# Swapping residues in a minibinder against a Pseudomonas cupin domain-containing protein

The target is a cupin domain-containing protein from Pseudomonas.

Target sequence: MITPRKIALAMMLVSAGTVNASDESQVSIPDYAALQWRPLPNSGAIITYANLSAELTGKGPYTALIKVRRGTRAFAHAHSASISKVVLEGTVFTVVDGIRAEHPKGSVLHFPGGVAHQSGCISAVNCLLYVNQAQGYDVQLTPKAP

Starting binder: MKKNYTDEEIEKIVDDFVEFLKEKAKEKGISLPMAYMENQAEADVFKKGQSDKDADKFYDLLFERLYQ

The two are predicted to dock like this:
Amino acid sequence: MITPRKIALAMMLVSAGTVNASDESQVSIPDYAALQWRPLPNSGAIITYANLSAELTGKGPYTALIKVRRGTRAFAHAHSASISKVVLEGTVFTVVDGIRAEHPKGSVLHFPGGVAHQSGCISAVNCLLYVNQAQGYDVQLTPKAP
Amino acid sequence: MKKNYTDEEIEKIVDDFVEFLKEKAKEKGISLPMAYMENQAEADVFKKGQSDKDADKFYDLLFERLYQ
């Protein structure tokens, strides 16, 4: 029974990335304080994300939280796959088909893949969003104003 | 802290930021709009504490330049 050093193995399991390597088939209830925030691709680190299920930078379905610093205004872009967002904190704006709208906490947004939009965080506080996408995150800059 | 700027002053500030972005685009081998996306934080340095209304003018003009 000296082999209960499996306790040390249990410590290894806690420290290993097994929690961060979550599978869509596994239950994931991460503590908010334990989330790992990383720079969102193509955002200059003023937009960060934390994976909730799978990886935003992967190729398959994922869910994540995204933090957007107040005053951020993204250039016109689209995503390859449809993306759904829920505003958890702050107020975001969008411009789609020339129509600007503001979306406070509680708003649900859906951008079909390929649809050009501008967006940003216009509240005095930073914006926090839940994001769900069937394919990995990307940015396709659009040369025409939405 | 916040200051109101004339349209001419905002245009000069935008032009200066666009020149910064051109340097970043050349350095990284990326498009001008992508250079903006990767350097969004630097807009605050160039805006020098503009009011919210002047910031709207700044971004409108900036994005017009980036579509060029």

Every structure and outcome here is a computed prediction, with no experimental check.

## Trial 1: Y36->D + A41->V

Y36->D + A41->V makes the modelled interaction much weaker, so the starting design stays the parent, the best design so far. Binder Y36 hydrogen-bonds to the target's R73 backbone and rests against F75, while binder A41 only grazes target I46 and R69. The variant cannot be placed reliably. Losing the ring is a plausible cause, but valine could also contribute.

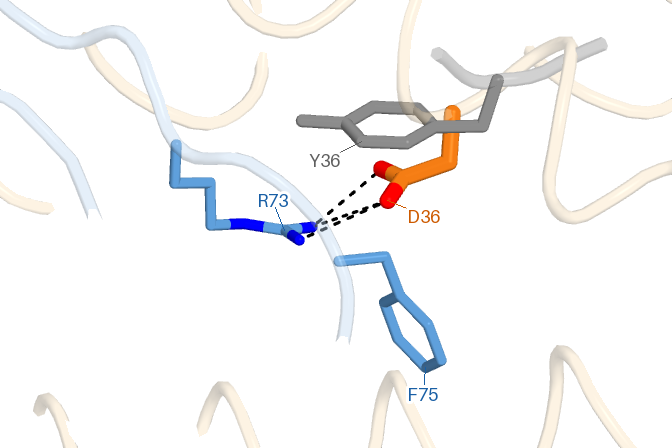
Y36->D near target R73 and F75, with the old side chain gray, the new one orange and target residues blue. Only one of the repeated predictions is pictured each time, with dashes for its possible hydrogen bonds; the text follows the consensus of the predictions, so the two can differ.

## Trial 2: M37->I

M37->I is a predicted loss and is dropped. Methionine lies against target A74 and F75; isoleucine keeps F75, loses A74 and picks up N42 and L141. Both are hydrophobic, so shape may be what matters: a flexible, unbranched chain probably fits better than one branched next to the backbone.

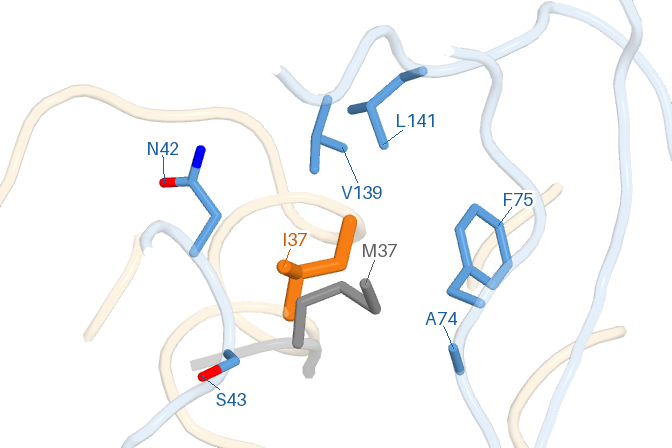
M37->I among target N42, A74, F75 and L141.

## Trial 3: M37->L + Q40->H

M37->L + Q40->H is expected to hurt badly, and the parent stands. The swaps replace the methionine touching target A74 and F75 and the glutamine touching target I46. No dependable binding mode emerges. Leucine and histidine may be less adaptable, but their effects cannot be separated.

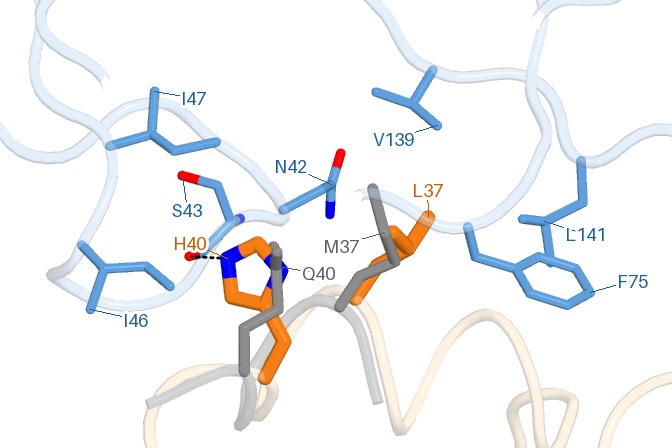
M37->L + Q40->H with target N42, I46, F75 and L141.

## Trial 4: A55->Y

A55->Y leaves the prediction about level and is not kept. Alanine hardly reaches target R73, whereas tyrosine leans on G71. Binder M37 and Y59 gain hydrogen bonds to the target backbone at G44 and G71, and binder D52 pairs with target R70, while binder E38 leaves target N42. Extra contacts do not automatically improve a design.

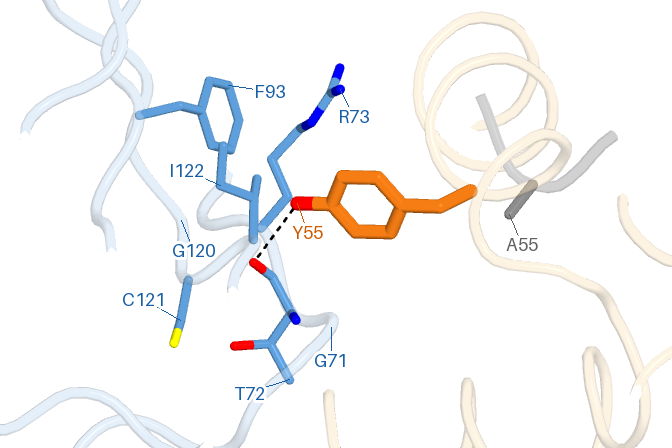
A55->Y beside target G71, T72 and R73.

## Trial 5: Q40->I + Y59->Q

With Q40->I + Y59->Q, the modelled interaction gets weaker, so both are discarded. Isoleucine keeps target I46 and adds T72, and the new glutamine still touches target R73. Binder M37 also reaches target L141, and binder D60 forms a salt bridge with target R73. These contacts do not explain the loss.

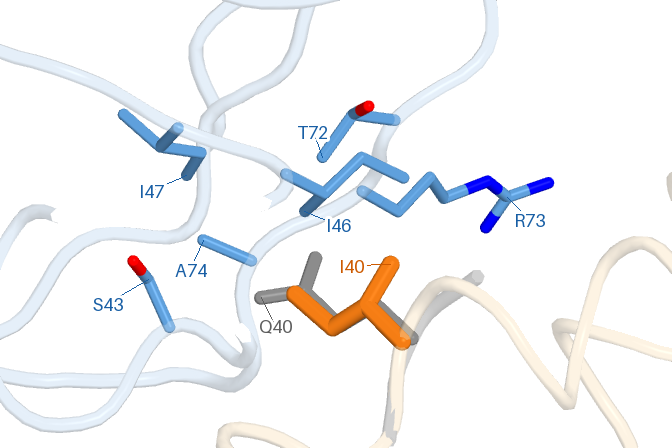
Q40->I near target I46 and T72.

## Trial 6: M37->L + F63->H

M37->L + F63->H gives a large predicted loss and is set aside. In the parent, both residues cover target A74 and F75, with the phenylalanine also touching R73. The variant has no trustworthy placement. Reshaping one side chain while making the other more polar may disrupt a shared hydrophobic patch.

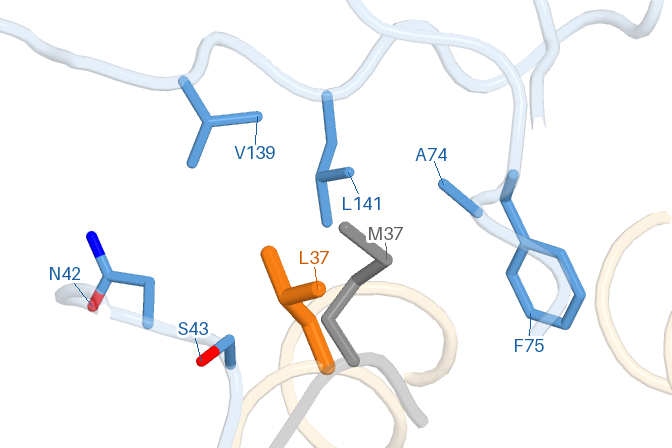
M37->L alongside target A74, F75 and L141.

## Trial 7: D56->E + Y67->H

D56->E + Y67->H makes little predicted difference, and the parent is unchanged. The salt bridge from binder position 56 moves from target R73 to R100, while binder D60 takes over target R73. Histidine retains tyrosine's contacts with target F75, K144 and A145, loses A76 and hydrogen-bonds to the P143 backbone. The binder's acids seem able to exchange partners.

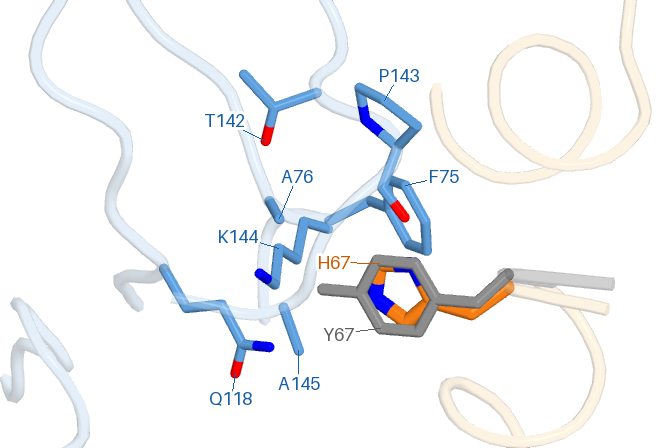
Y67->H with target F75, P143, K144 and A145.

## Trial 8: E38->I

E38->I alone is expected to hurt severely and goes no further. Glutamate sits against target N42; with isoleucine, the complex has no reliable arrangement. A branched hydrophobic residue may suit this polar loop poorly, though the modest original contact hardly accounts for so large an effect.

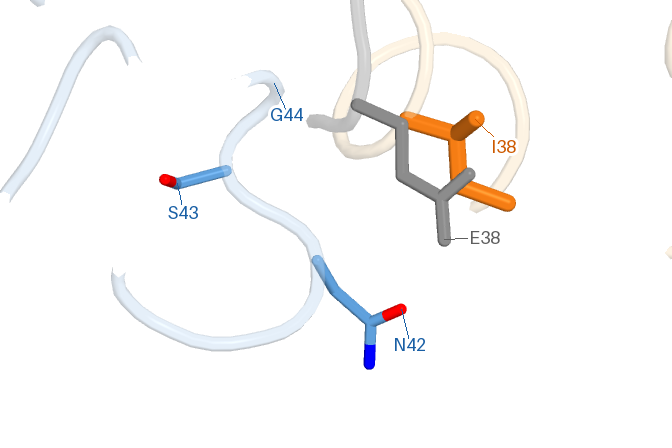
E38->I beside target N42, S43 and G44.

## Trial 9: Q40->E + F63->V

Q40->E + F63->V weakens the modelled interaction sharply and is rejected. Glutamate puts a negative charge where glutamine meets target I46, and valine replaces the ring spanning target R73, A74 and F75. Either the charge or the shorter reach could be responsible, but the new contacts are too uncertain to read.

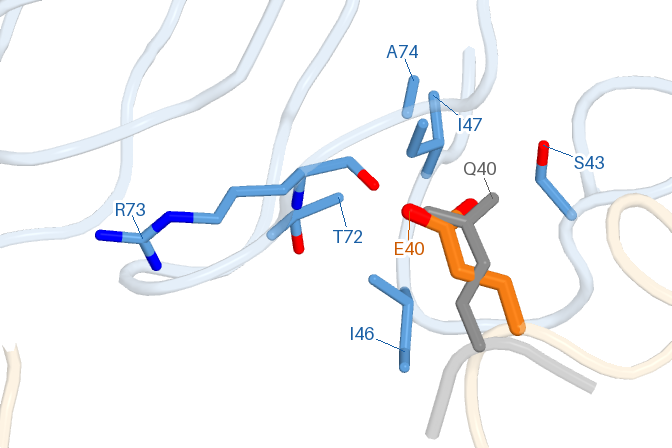
Q40->E near target S43, I46 and T72.

## Trial 10: Y59->T

Y59->T is predicted to be roughly neutral, so tyrosine stays. Threonine still touches target R73, whose salt bridge passes from binder D56 to D60. This parent apparently does not need an aromatic ring at position 59.

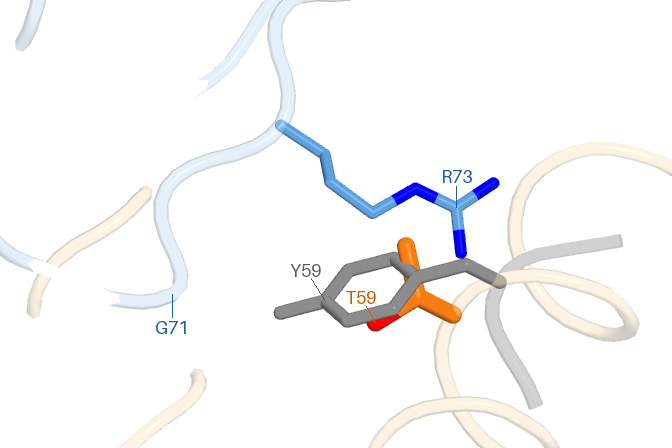
Y59->T with target G71 and R73.

## Trial 11: M34->L + Y36->G

M34->L + Y36->G brings a steep predicted loss, and neither is kept. Binder M34 originally touches target N42 and L141, and binder Y36 engages target R73 and F75. The variant finds no convincing fit. Glycine removes the side chain and tends to loosen helices, making it the likelier culprit, although leucine is not cleared.

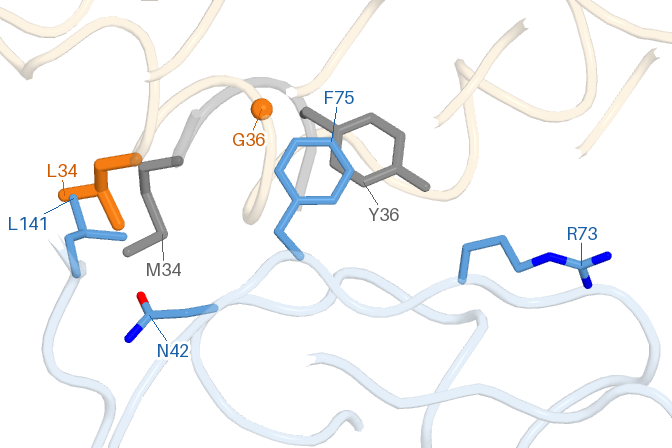
M34->L + Y36->G among target N42, R73, F75 and L141.

## Trial 12: Y36->R

After Y36->R, the modelled interaction is far weaker, and the parent holds. The binder's position becomes uncertain, and this time the swap at 36 is isolated. Tyrosine probably suits the site by offering a ring to target F75 along with a hydrogen bond to the R73 backbone. Arginine may also be repelled by that target residue's charge.

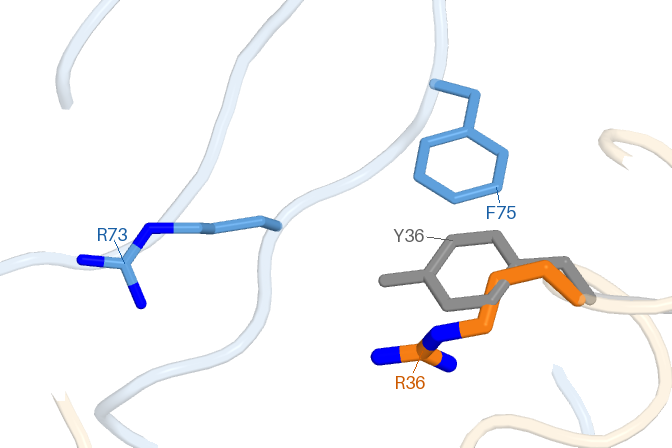
Y36->R next to target R73 and F75.

## Trial 13: F63->I + Y67->R

F63->I + Y67->R is a predicted gain and becomes the parent. Isoleucine keeps target F75 but gives up R73 and A74. Arginine lies along target F75 and A145 and hydrogen-bonds to the P143 backbone, dropping tyrosine's contacts with A76 and K144. Binder Y36 also loses target F75. Arginine's long stem and polar tip may suit this loop, but neither swap is tested alone.

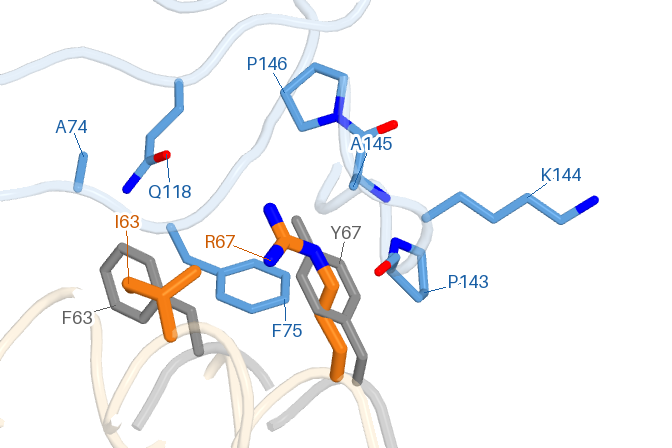
F63->I + Y67->R with target A74, F75, P143 and A145.

## Trial 14: A41->G + I63->F

With A41->G + I63->F, the modelled interaction gets stronger, and both carry forward. The restored phenylalanine reaches beyond target F75 to R73, A74 and Q118, and binder R67 adds target K144. Alanine skims target G44, I46 and R69; glycine skims only I46. The ring's wider coverage is an appealing explanation, though glycine may also make room for the target loop.

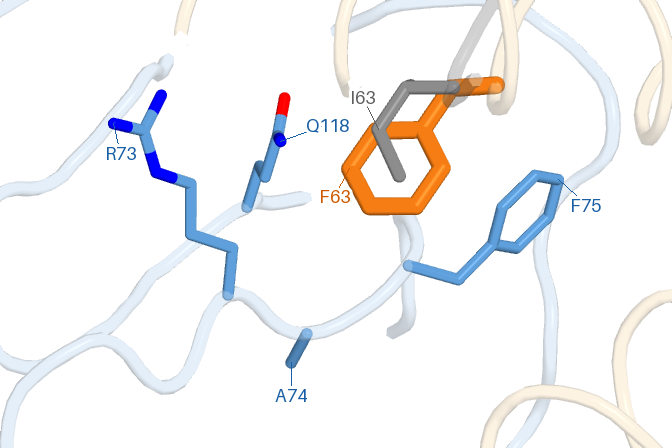
I63->F beside target R73, A74, F75 and Q118.

## Trial 15: Y59->D + R67->F

Y59->D + R67->F is expected to hurt greatly and is abandoned. In the parent, tyrosine meets target R73 and arginine runs along target F75, P143, K144 and A145. No credible complex forms in the prediction. Phenylalanine lacks the hydrogen-bonding groups of tyrosine, histidine and arginine, and aspartate is a poor helix former; either could matter.

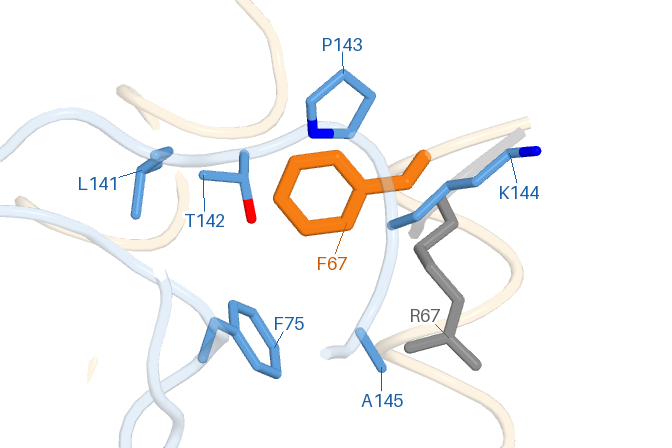
R67->F near target F75, P143, K144 and A145.

## Trial 16: M34->A

M34->A is expected to help and joins the parent. Methionine's contacts with target N42 and L141 shrink to a faint brush with L141. Meanwhile, binder Y36 regains target F75, and binder K47 and Y59 hydrogen-bond to the target's G71 backbone. Removing bulk here seems to let the binder settle better elsewhere.

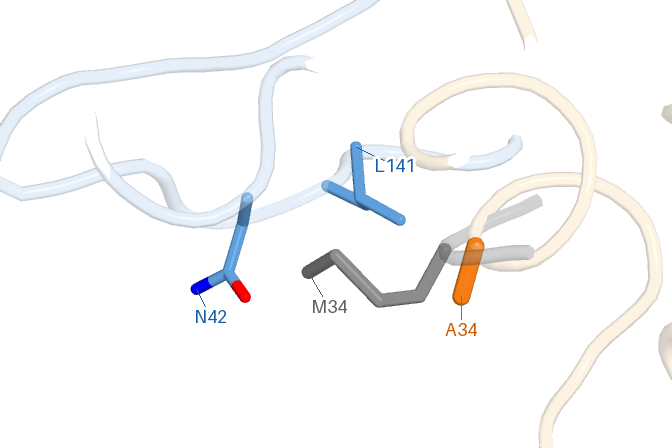
M34->A with target N42 and L141.

## Trial 17: E38->K + Y59->L

E38->K + Y59->L produces a large predicted loss and is not adopted. Where glutamate only grazes target N42 and G44, lysine hydrogen-bonds to both, reaching G44 backbone to backbone. Leucine keeps target R73 but cannot make tyrosine's bond to G71.

Binder K47 also loses target G71, and binder Y36 loses target F75. Binder D60 switches from target R100 to R73, while binder Q40 and D52 gain target S43 and R70, respectively. The lost contacts may outweigh the new ones, but the blame cannot be assigned to one swap.

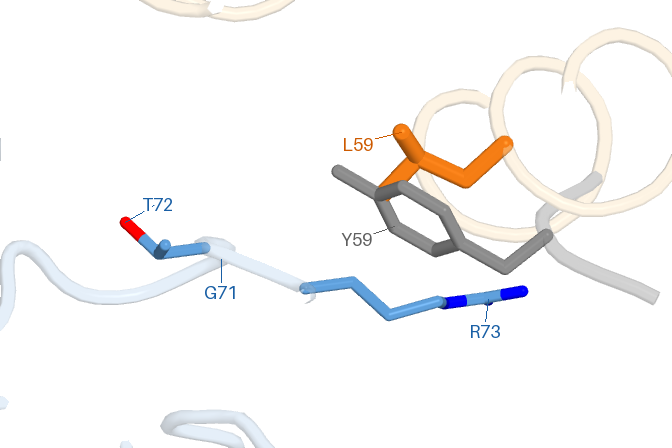
Y59->L alongside target G71, T72 and R73.

## Trial 18: Y36->N + D60->E

Y36->N + D60->E leaves the modelled interaction much weaker, so the parent remains. The swaps replace the tyrosine at target R73 and F75 and lengthen the acid paired with target R100. The resulting geometry is unreliable. Asparagine plausibly lacks tyrosine's reach and surface, consistent with the other swaps at binder position 36.

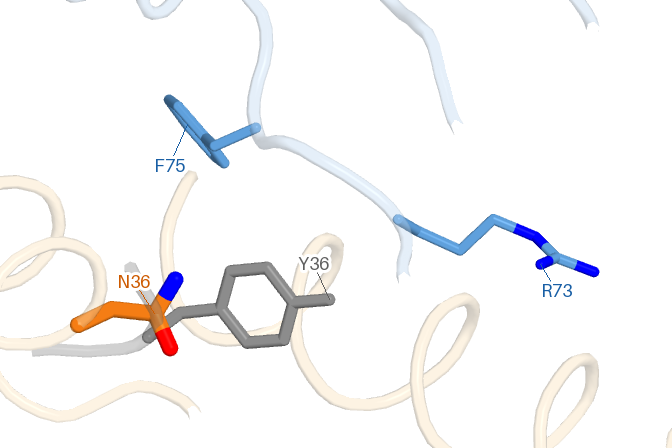
Y36->N near target R73 and F75.

## Trial 19: K12->Q + Q40->R

K12->Q + Q40->R yields a predicted gain, and both are kept. Arginine preserves the contact with target I46 and adds a hydrogen bond to the S43 backbone, while binder G41 bonds backbone to backbone with target G44. Binder position 12 has no consistent target contact before or after, so arginine is the likelier contributor, though it is not isolated.

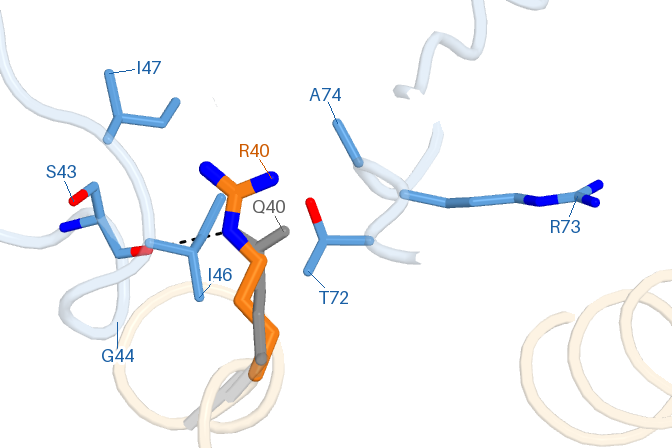
Q40->R among target S43, G44 and I46.

## What the predictions favor against this target

The best design carries K12->Q + M34->A + Q40->R + A41->G + Y67->R. Its interface is modelled with confidence, and its predicted interaction is much stronger than the starting design's.

Final binder: MKKNYTDEEIEQIVDDFVEFLKEKAKEKGISLPAAYMENRGEADVFKKGQSDKDADKFYDLLFERLRQ

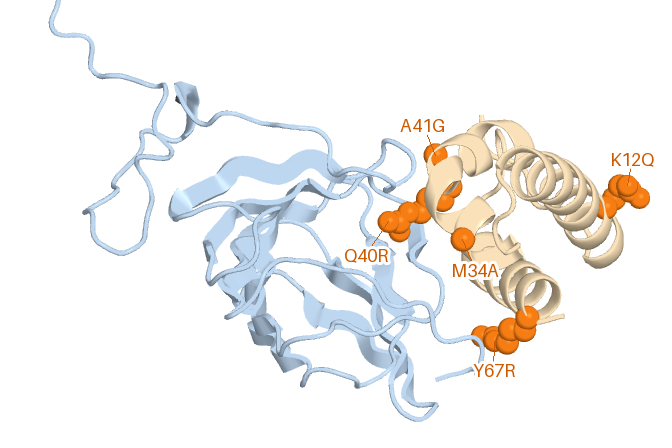
The final complex, with the target pale blue, the binder pale orange and side chains that differ from the start as orange spheres.

The predictions favor surrounding target F75 with binder P33, Y36 and M37 from the second helix and F63, L66 and R67 from the third. Single swaps support tyrosine at 36 and flexible methionine at 37. Paired swaps suggest a broad hydrophobic ring at 63 and a side chain with a polar tip at 67.

Along the target stretch from N42 to I46, the favored binder has small residues at 34 and 41 and an arginine at 40 that reaches the backbone. Of these, only alanine at 34 is shown to help the prediction on its own. Around this core, binder D44, D56 and D60 complement target R69, R73 and R100, while binder K47 and Y59 hydrogen-bond to target G71.

The predictions argue against replacing binder Y36 or putting isoleucine at 37 or 38. Leucine at 37, histidine or valine at 63 and phenylalanine at 67 are also suspect, though each appears only alongside another swap. They give little reason to chase contacts for their own sake, since adding bulk can achieve nothing while trimming a side chain can improve the modelled fit.